A nanobody against a bacterial YlxR family protein

The starting design is a nanobody that meets its target, a bacterial YlxR family protein, with all three CDR loops and part of its framework.

Target sequence: MAKARRTPVRTCVACRQEAGKGELIRLVRTRDGAVTLDRTGRASGRGAYVHADGACLEVARKKRSIERALRAGMPPELWSEIGA

Starting nanobody: QVQLVESGGGLVQAGGSLRLSCAASGSVSSINYMGWYRQAPGKERELVAAIDPRRGTIYYADSVKGRFTISRDNAKNTVYLQMNSLKPEDTAVYYCAAFLLRNYRLYWGQGTQVTVSS

The two are predicted to dock like this:
Amino acid sequence: MAKARRTPVRTCVACRQEAGKGELIRLVRTRDGAVTLDRTGRASGRGAYVHADGACLEVARKKRSIERALRAGMPPELWSEIGA
Amino acid sequence: QVQLVESGGGLVQAGGSLRLSCAASGSVSSINYMGWYRQAPGKERELVAAIDPRRGTIYYADSVKGRFTISRDNAKNTVYLQMNSLKPEDTAVYYCAAFLLRNYRLYWGQGTQVTVSS
């Protein structure tokens, strides 16, 4: 039975399951090609989403899931900021 | 804001066990996941284990699988790391961390030393 609520959903790049946007970390590629955290959820452009948990973060880091989704390198300091 | 206090570290002989505790206070209902990291002298910090009780997911580094168990007592807002079959290679400062997605902040404890003698 489908859920009755209307919340925006996105797919985690690590586990490939849908989740509400409030459960996911969003990364975006800026116009100059850099990847940043979208802390407000309002940054322009295509985003990549990953669960805020250690399992999904480690999979994303090992498989380069963010980099493939955004076609850009993930700065090492961003991994440190989110615990991977 | 979240404050994390670790305890349970110490000196133990190889093959022994220790149980680390991490008590969280402050905005604890906002915590998405908690984890244990460790850093040995001259080495990079590594994630050892993490738990997200809302999704029921648990992560272990390959080097500790089968020996370490992470668990959480939701009523006490405390995360535990049971460390069995300890090896000298497990010697490190162990840090508890908590991530809050609400403000994209990772909070750290001050660390607890674990020393495993041969």

Residues are numbered sequentially along each chain, with no antibody scheme. All structures and outcomes here are model predictions, untested by experiment.

The nanobody's CDR1 and CDR2 gather around the target's H51, A52, D53 and the helix that follows. In CDR3, F99, L101 and Y104 surround the target's strand residue I25, while L106 and framework Y37 meet the target's G83. Each candidate carries one mutation in the nanobody and is compared with the incumbent, the best design so far.

1. R55->Y appears to impair predicted binding severely. In CDR2, R55 lies against the target's H51 and forms a salt bridge with its D53. Tyrosine could offer a ring to the histidine but has no charge for the aspartate, a plausible reason why the candidate cannot be placed reliably on the target. The starting design remains the incumbent.

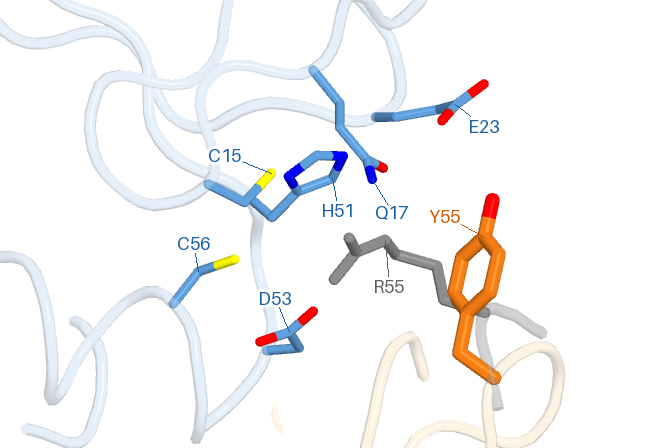
R55->Y overlaid on the earlier pose near target H51 and D53, with the old side chain gray, the new one orange and target residues blue. Each close-up shows one of several predicted models, with close polar atoms joined by dashes; the description keeps to bonds found in a majority of the models.

2. If Y104->F were made, binding would probably be badly compromised. This CDR3 tyrosine rests against the target's I25, L37 and R39 and hydrogen-bonds to the backbone of target R26. Phenylalanine yields no dependable model of the complex. Since only the hydroxyl is removed, that polar anchor seems to matter. Y104 stays.

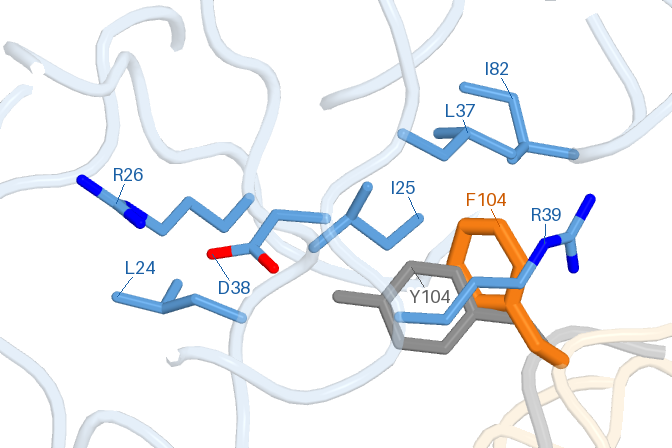
Y104->F overlaid on the earlier pose, with target I25, R26, L37 and R39.

3. For L101->R, the predicted affinity is much lower. L101, in CDR3, nestles among the target's E23, L24, I25 and A52. Arginine might seem a good partner for E23, but the candidate finds no convincing position. A long, charged side chain probably suits this mostly nonpolar spot poorly, and the leucine is kept.

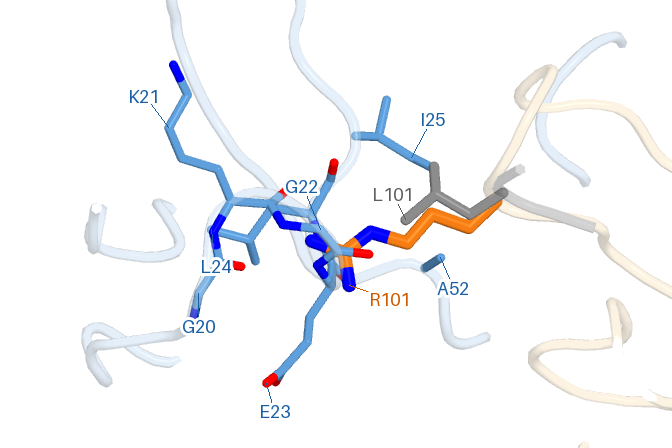
L101->R overlaid on the earlier pose, with target E23, L24, I25 and A52.

4. With R55->T, the nanobody is expected to hold the target far less firmly. Threonine is short and neutral, so it cannot reproduce the salt bridge to target D53 and is unlikely to reach H51. As with tyrosine, the placement is uncertain, and R55 stays.

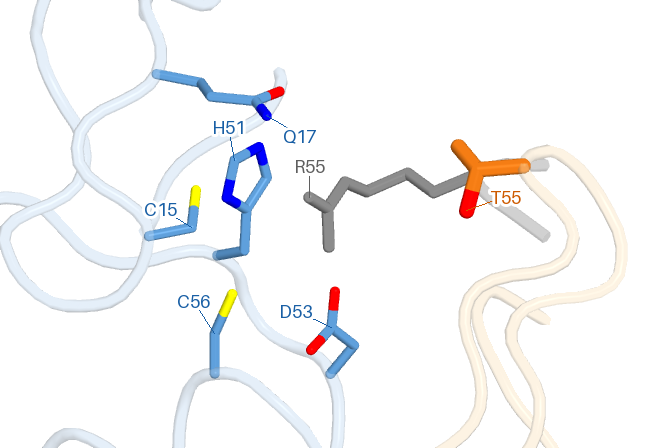
R55->T, shown with target H51, D53 and C56.

5. Y33->M appears to weaken predicted binding greatly. In CDR1, Y33 touches the target's A52, D53 and L57 and hydrogen-bonds to the backbone of target I82. Methionine is hydrophobic but has neither the rigid ring nor the hydroxyl, and no trustworthy complex emerges. This candidate alone cannot tell us which loss matters. The incumbent is unchanged.

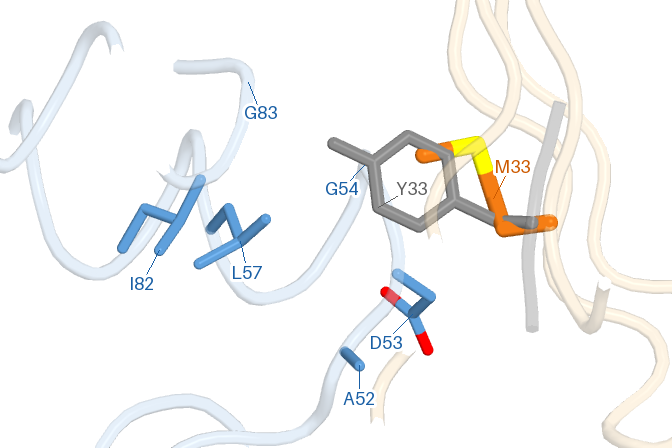
Y33->M overlaid on the earlier pose, with target A52, D53, L57 and I82.

6. If R55->K were made, binding would probably suffer heavily. Lysine keeps the positive charge, yet this candidate also lacks a reliable position on the target. Charge alone is evidently insufficient. Arginine's longer reach and flat guanidinium group may be what let it both lie against target H51 and pair with D53. R55 is retained.

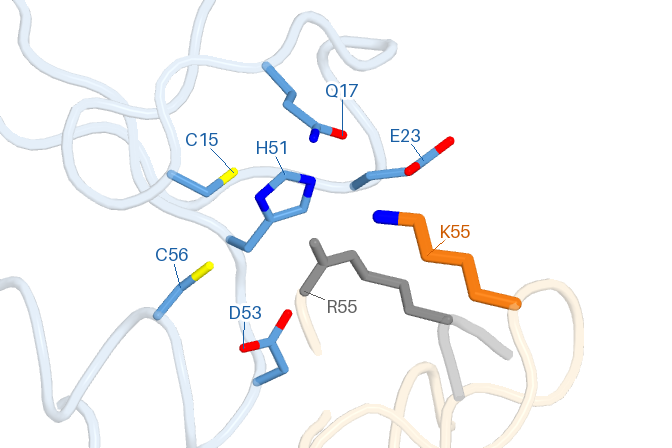
R55->K, shown with target E23, H51 and D53.

7. For N103->E, the predicted affinity is higher. N103, in CDR3, only grazes the target's R39, and the glutamate makes no lasting contact with the target at all. The contacts therefore do not explain the gain, although longer-range attraction to a positively charged region is conceivable. This candidate becomes the incumbent.

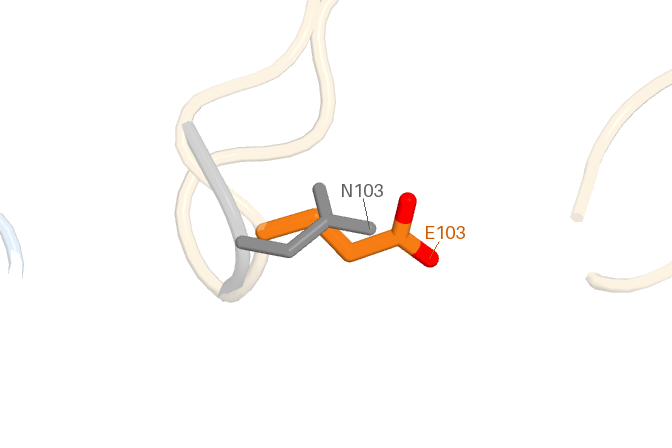
N103->E, with no target residue near enough to draw.

8. With N32->D, the nanobody is expected to grip the target much more weakly. N32, in CDR1, sits against the target's A52. Aspartate has nearly the same shape, but the complex can no longer be modelled with confidence. A negative charge may be costly beside a nonpolar alanine that directly precedes the target's acidic D53. N32 stays.

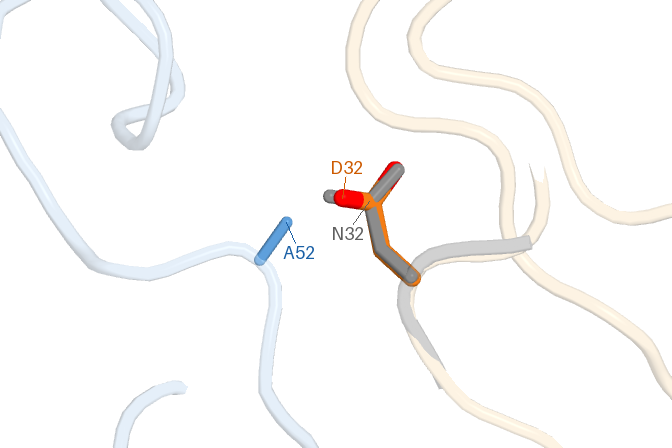
N32->D overlaid on the earlier pose, with target A52.

9. Y59->W appears to reduce predicted binding sharply. Y59, in CDR2, leans on A55 and E58 of the target helix, and tryptophan touches the same residues. However, the contact that the incumbent's framework L47 makes with target E58 disappears. The larger ring may disturb the fit along the helix, though that only partly explains so large a drop. Y59 is kept.

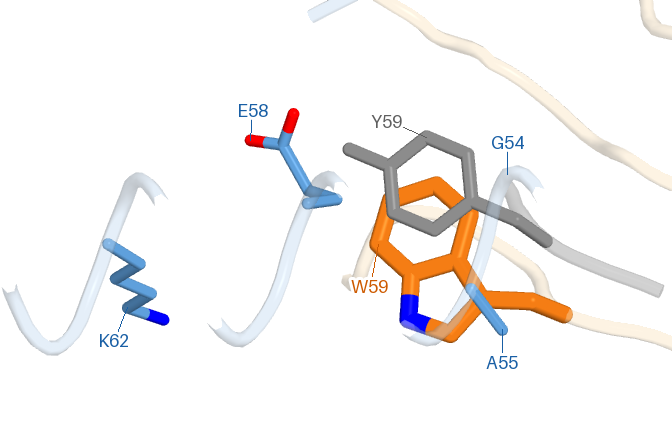
Y59->W, shown with target G54, A55, E58 and K62.

10. If Y104->H were made, binding would probably be compromised. Histidine still touches the target's L37 and R39, and its backbone hydrogen-bonds to R39, but it loses the contact with target I25 and the hydrogen bond to the R26 backbone. Together with the phenylalanine result, this suggests the site needs a ring carrying a polar group at tyrosine's reach. The incumbent stands.

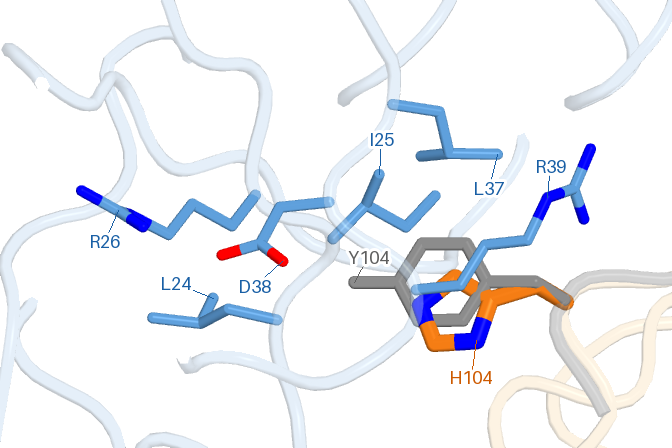
Y104->H, shown with target I25, R26, L37 and R39.

11. For F99->Y, the predicted affinity falls steeply. F99, in CDR3, sits among the target's nonpolar I25, A52 and I82, and tyrosine keeps those neighbors. Elsewhere, the nanobody's L47 leaves target E58, and its Y104 loses the hydrogen bond to target R26. The added hydroxyl seems hard to accommodate and may nudge the whole nanobody out of position. F99 stays.

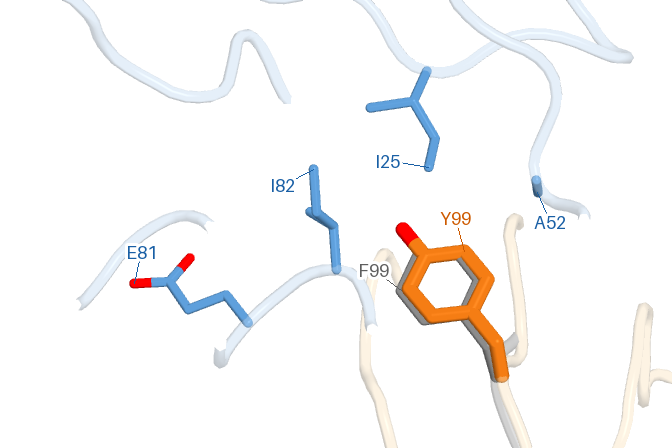
F99->Y, shown with target I25, A52, E81 and I82.

12. With Y33->F, the nanobody is expected to hold the target more firmly. The hydrogen bond to the target's I82 backbone goes, but the ring keeps A52, D53 and L57 and now also touches target G54. Read alongside the methionine result, this points to the ring as the useful feature. A buried hydroxyl must give up its water, and here its hydrogen bond may not repay that cost. F33 joins E103 in the new incumbent.

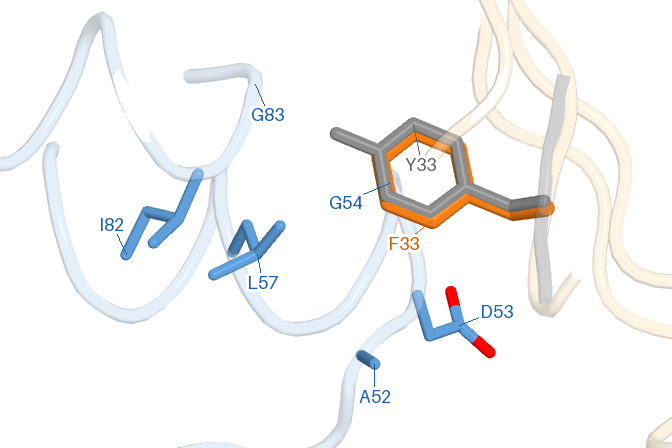
Y33->F, shown with target A52, D53, G54, L57 and I82.

13. F99->R appears to damage predicted binding severely. Arginine brings a charge to the place where phenylalanine meets the target's I25, A52 and I82, and the candidate has no credible docked position. Both replacements at 99 add polarity and both fare badly, which suggests this patch needs a wholly nonpolar partner. The incumbent keeps F99.

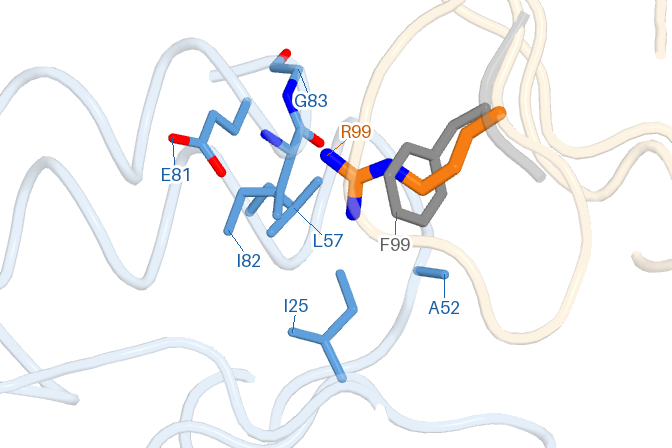
F99->R overlaid on the earlier pose, with target I25, A52 and I82.

14. If F33->R were made, binding would probably be greatly weakened. Arginine hydrogen-bonds to the backbones of target A52 and I82 and still touches D53, but it gives up G54 and L57. The nanobody's N32 and L101 also lose target A52, and L47 loses target E58. The new hydrogen bonds apparently cannot replace the close fit of an aromatic ring, so F33 remains.

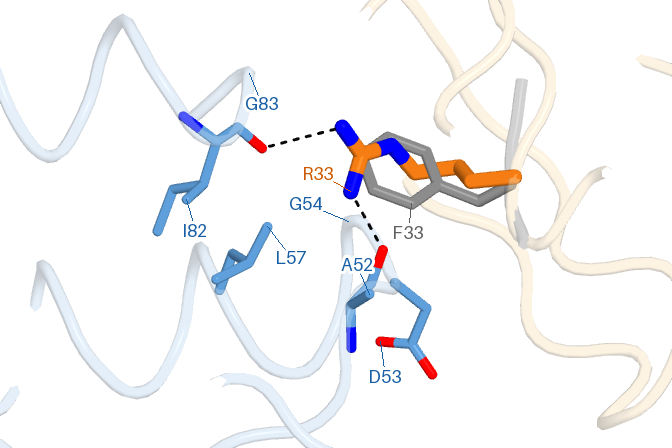
F33->R, shown with target A52, D53, L57 and I82.

15. For D52->E, the predicted affinity is lower. The nanobody's D52, in CDR2, lies close to the target's D53, so like charges face each other. Glutamate keeps the charge and, being longer, comes into direct contact with D53. That probably adds crowding to the repulsion, and the mutation is dropped.

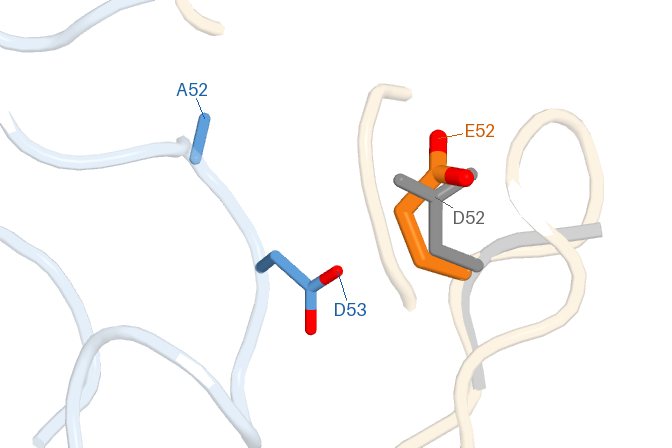
D52->E, shown with target A52 and D53.

16. With D52->N, the nanobody is expected to bind more tightly. Asparagine keeps aspartate's size, removes the repulsion from target D53 and hydrogen-bonds to the backbone of target A52. The nanobody's Y104 also gains a hydrogen bond to the backbone of target D38. Given the glutamate result, a neutral amide seems better suited here than an acid. N52 enters the incumbent alongside F33 and E103.

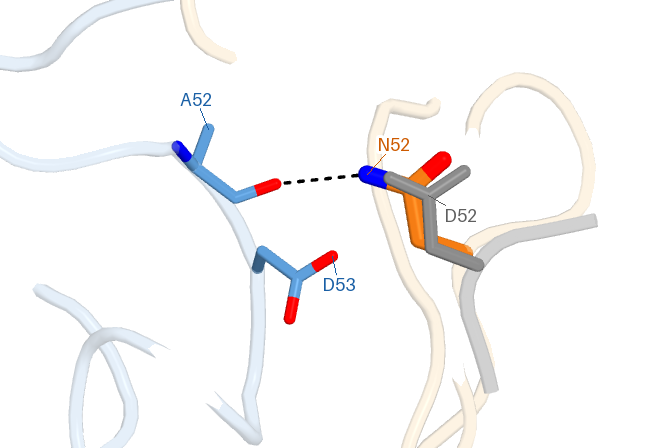
D52->N, shown with target A52 and D53.

17. Y59->D appears to impair predicted binding greatly. In the incumbent, Y59 covers the target's G54, A55 and E58. Aspartate still reaches them but sets a negative charge beside E58, while the nanobody's F33 loses target G54 and L47 loses E58. Repulsion is a likely contributor, and the tryptophan result suggests that size matters too. Y59 stays.

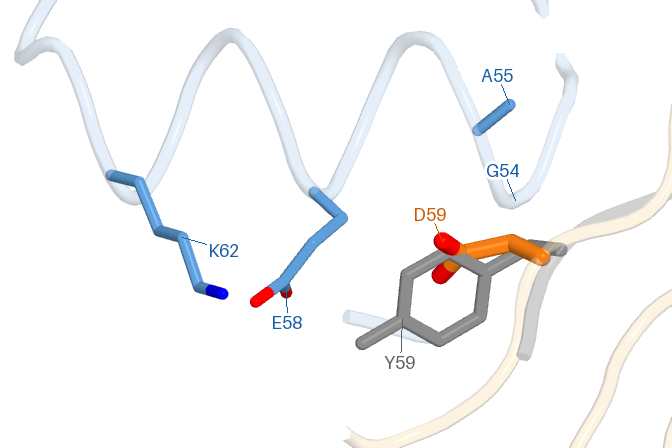
Y59->D, shown with target G54, A55, E58 and K62.

The best design overall is candidate 16, which carries Y33->F, D52->N and N103->E. It is predicted to bind far better than the starting design, and its interface is modelled with confidence.

Final nanobody: QVQLVESGGGLVQAGGSLRLSCAASGSVSSINFMGWYRQAPGKERELVAAINPRRGTIYYADSVKGRFTISRDNAKNTVYLQMNSLKPEDTAVYYCAAFLLREYRLYWGQGTQVTVSS

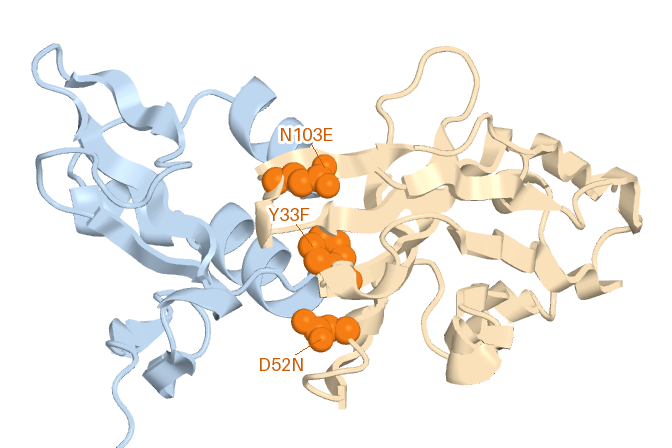
The whole final complex, with the target pale blue, the nanobody pale orange and the side chains that differ from the start as orange spheres.

The predictions favor a nanobody that covers the target's nonpolar I25, A52, L57 and I82 with closely fitting hydrophobic side chains: phenylalanine at 33 and 99, and leucine at 101. Arginine fares badly at all three positions, and the ring does better without a hydroxyl at both 33 and 99. Tyrosine is preferred at 104, where it reaches the target's R26 backbone, and at 59, where it lies along the target helix.

Around the target's D53, the predictions favor arginine specifically at nanobody position 55, neutral asparagines at 32 and 52, and T57, never varied, supplies a further hydrogen bond. Glutamate is favored at 103, though no direct contact accounts for it. The changes to avoid are acids near the target's A52, D53 and E58, a bulkier ring at 59, and trading hydrophobic fit for extra hydrogen bonds.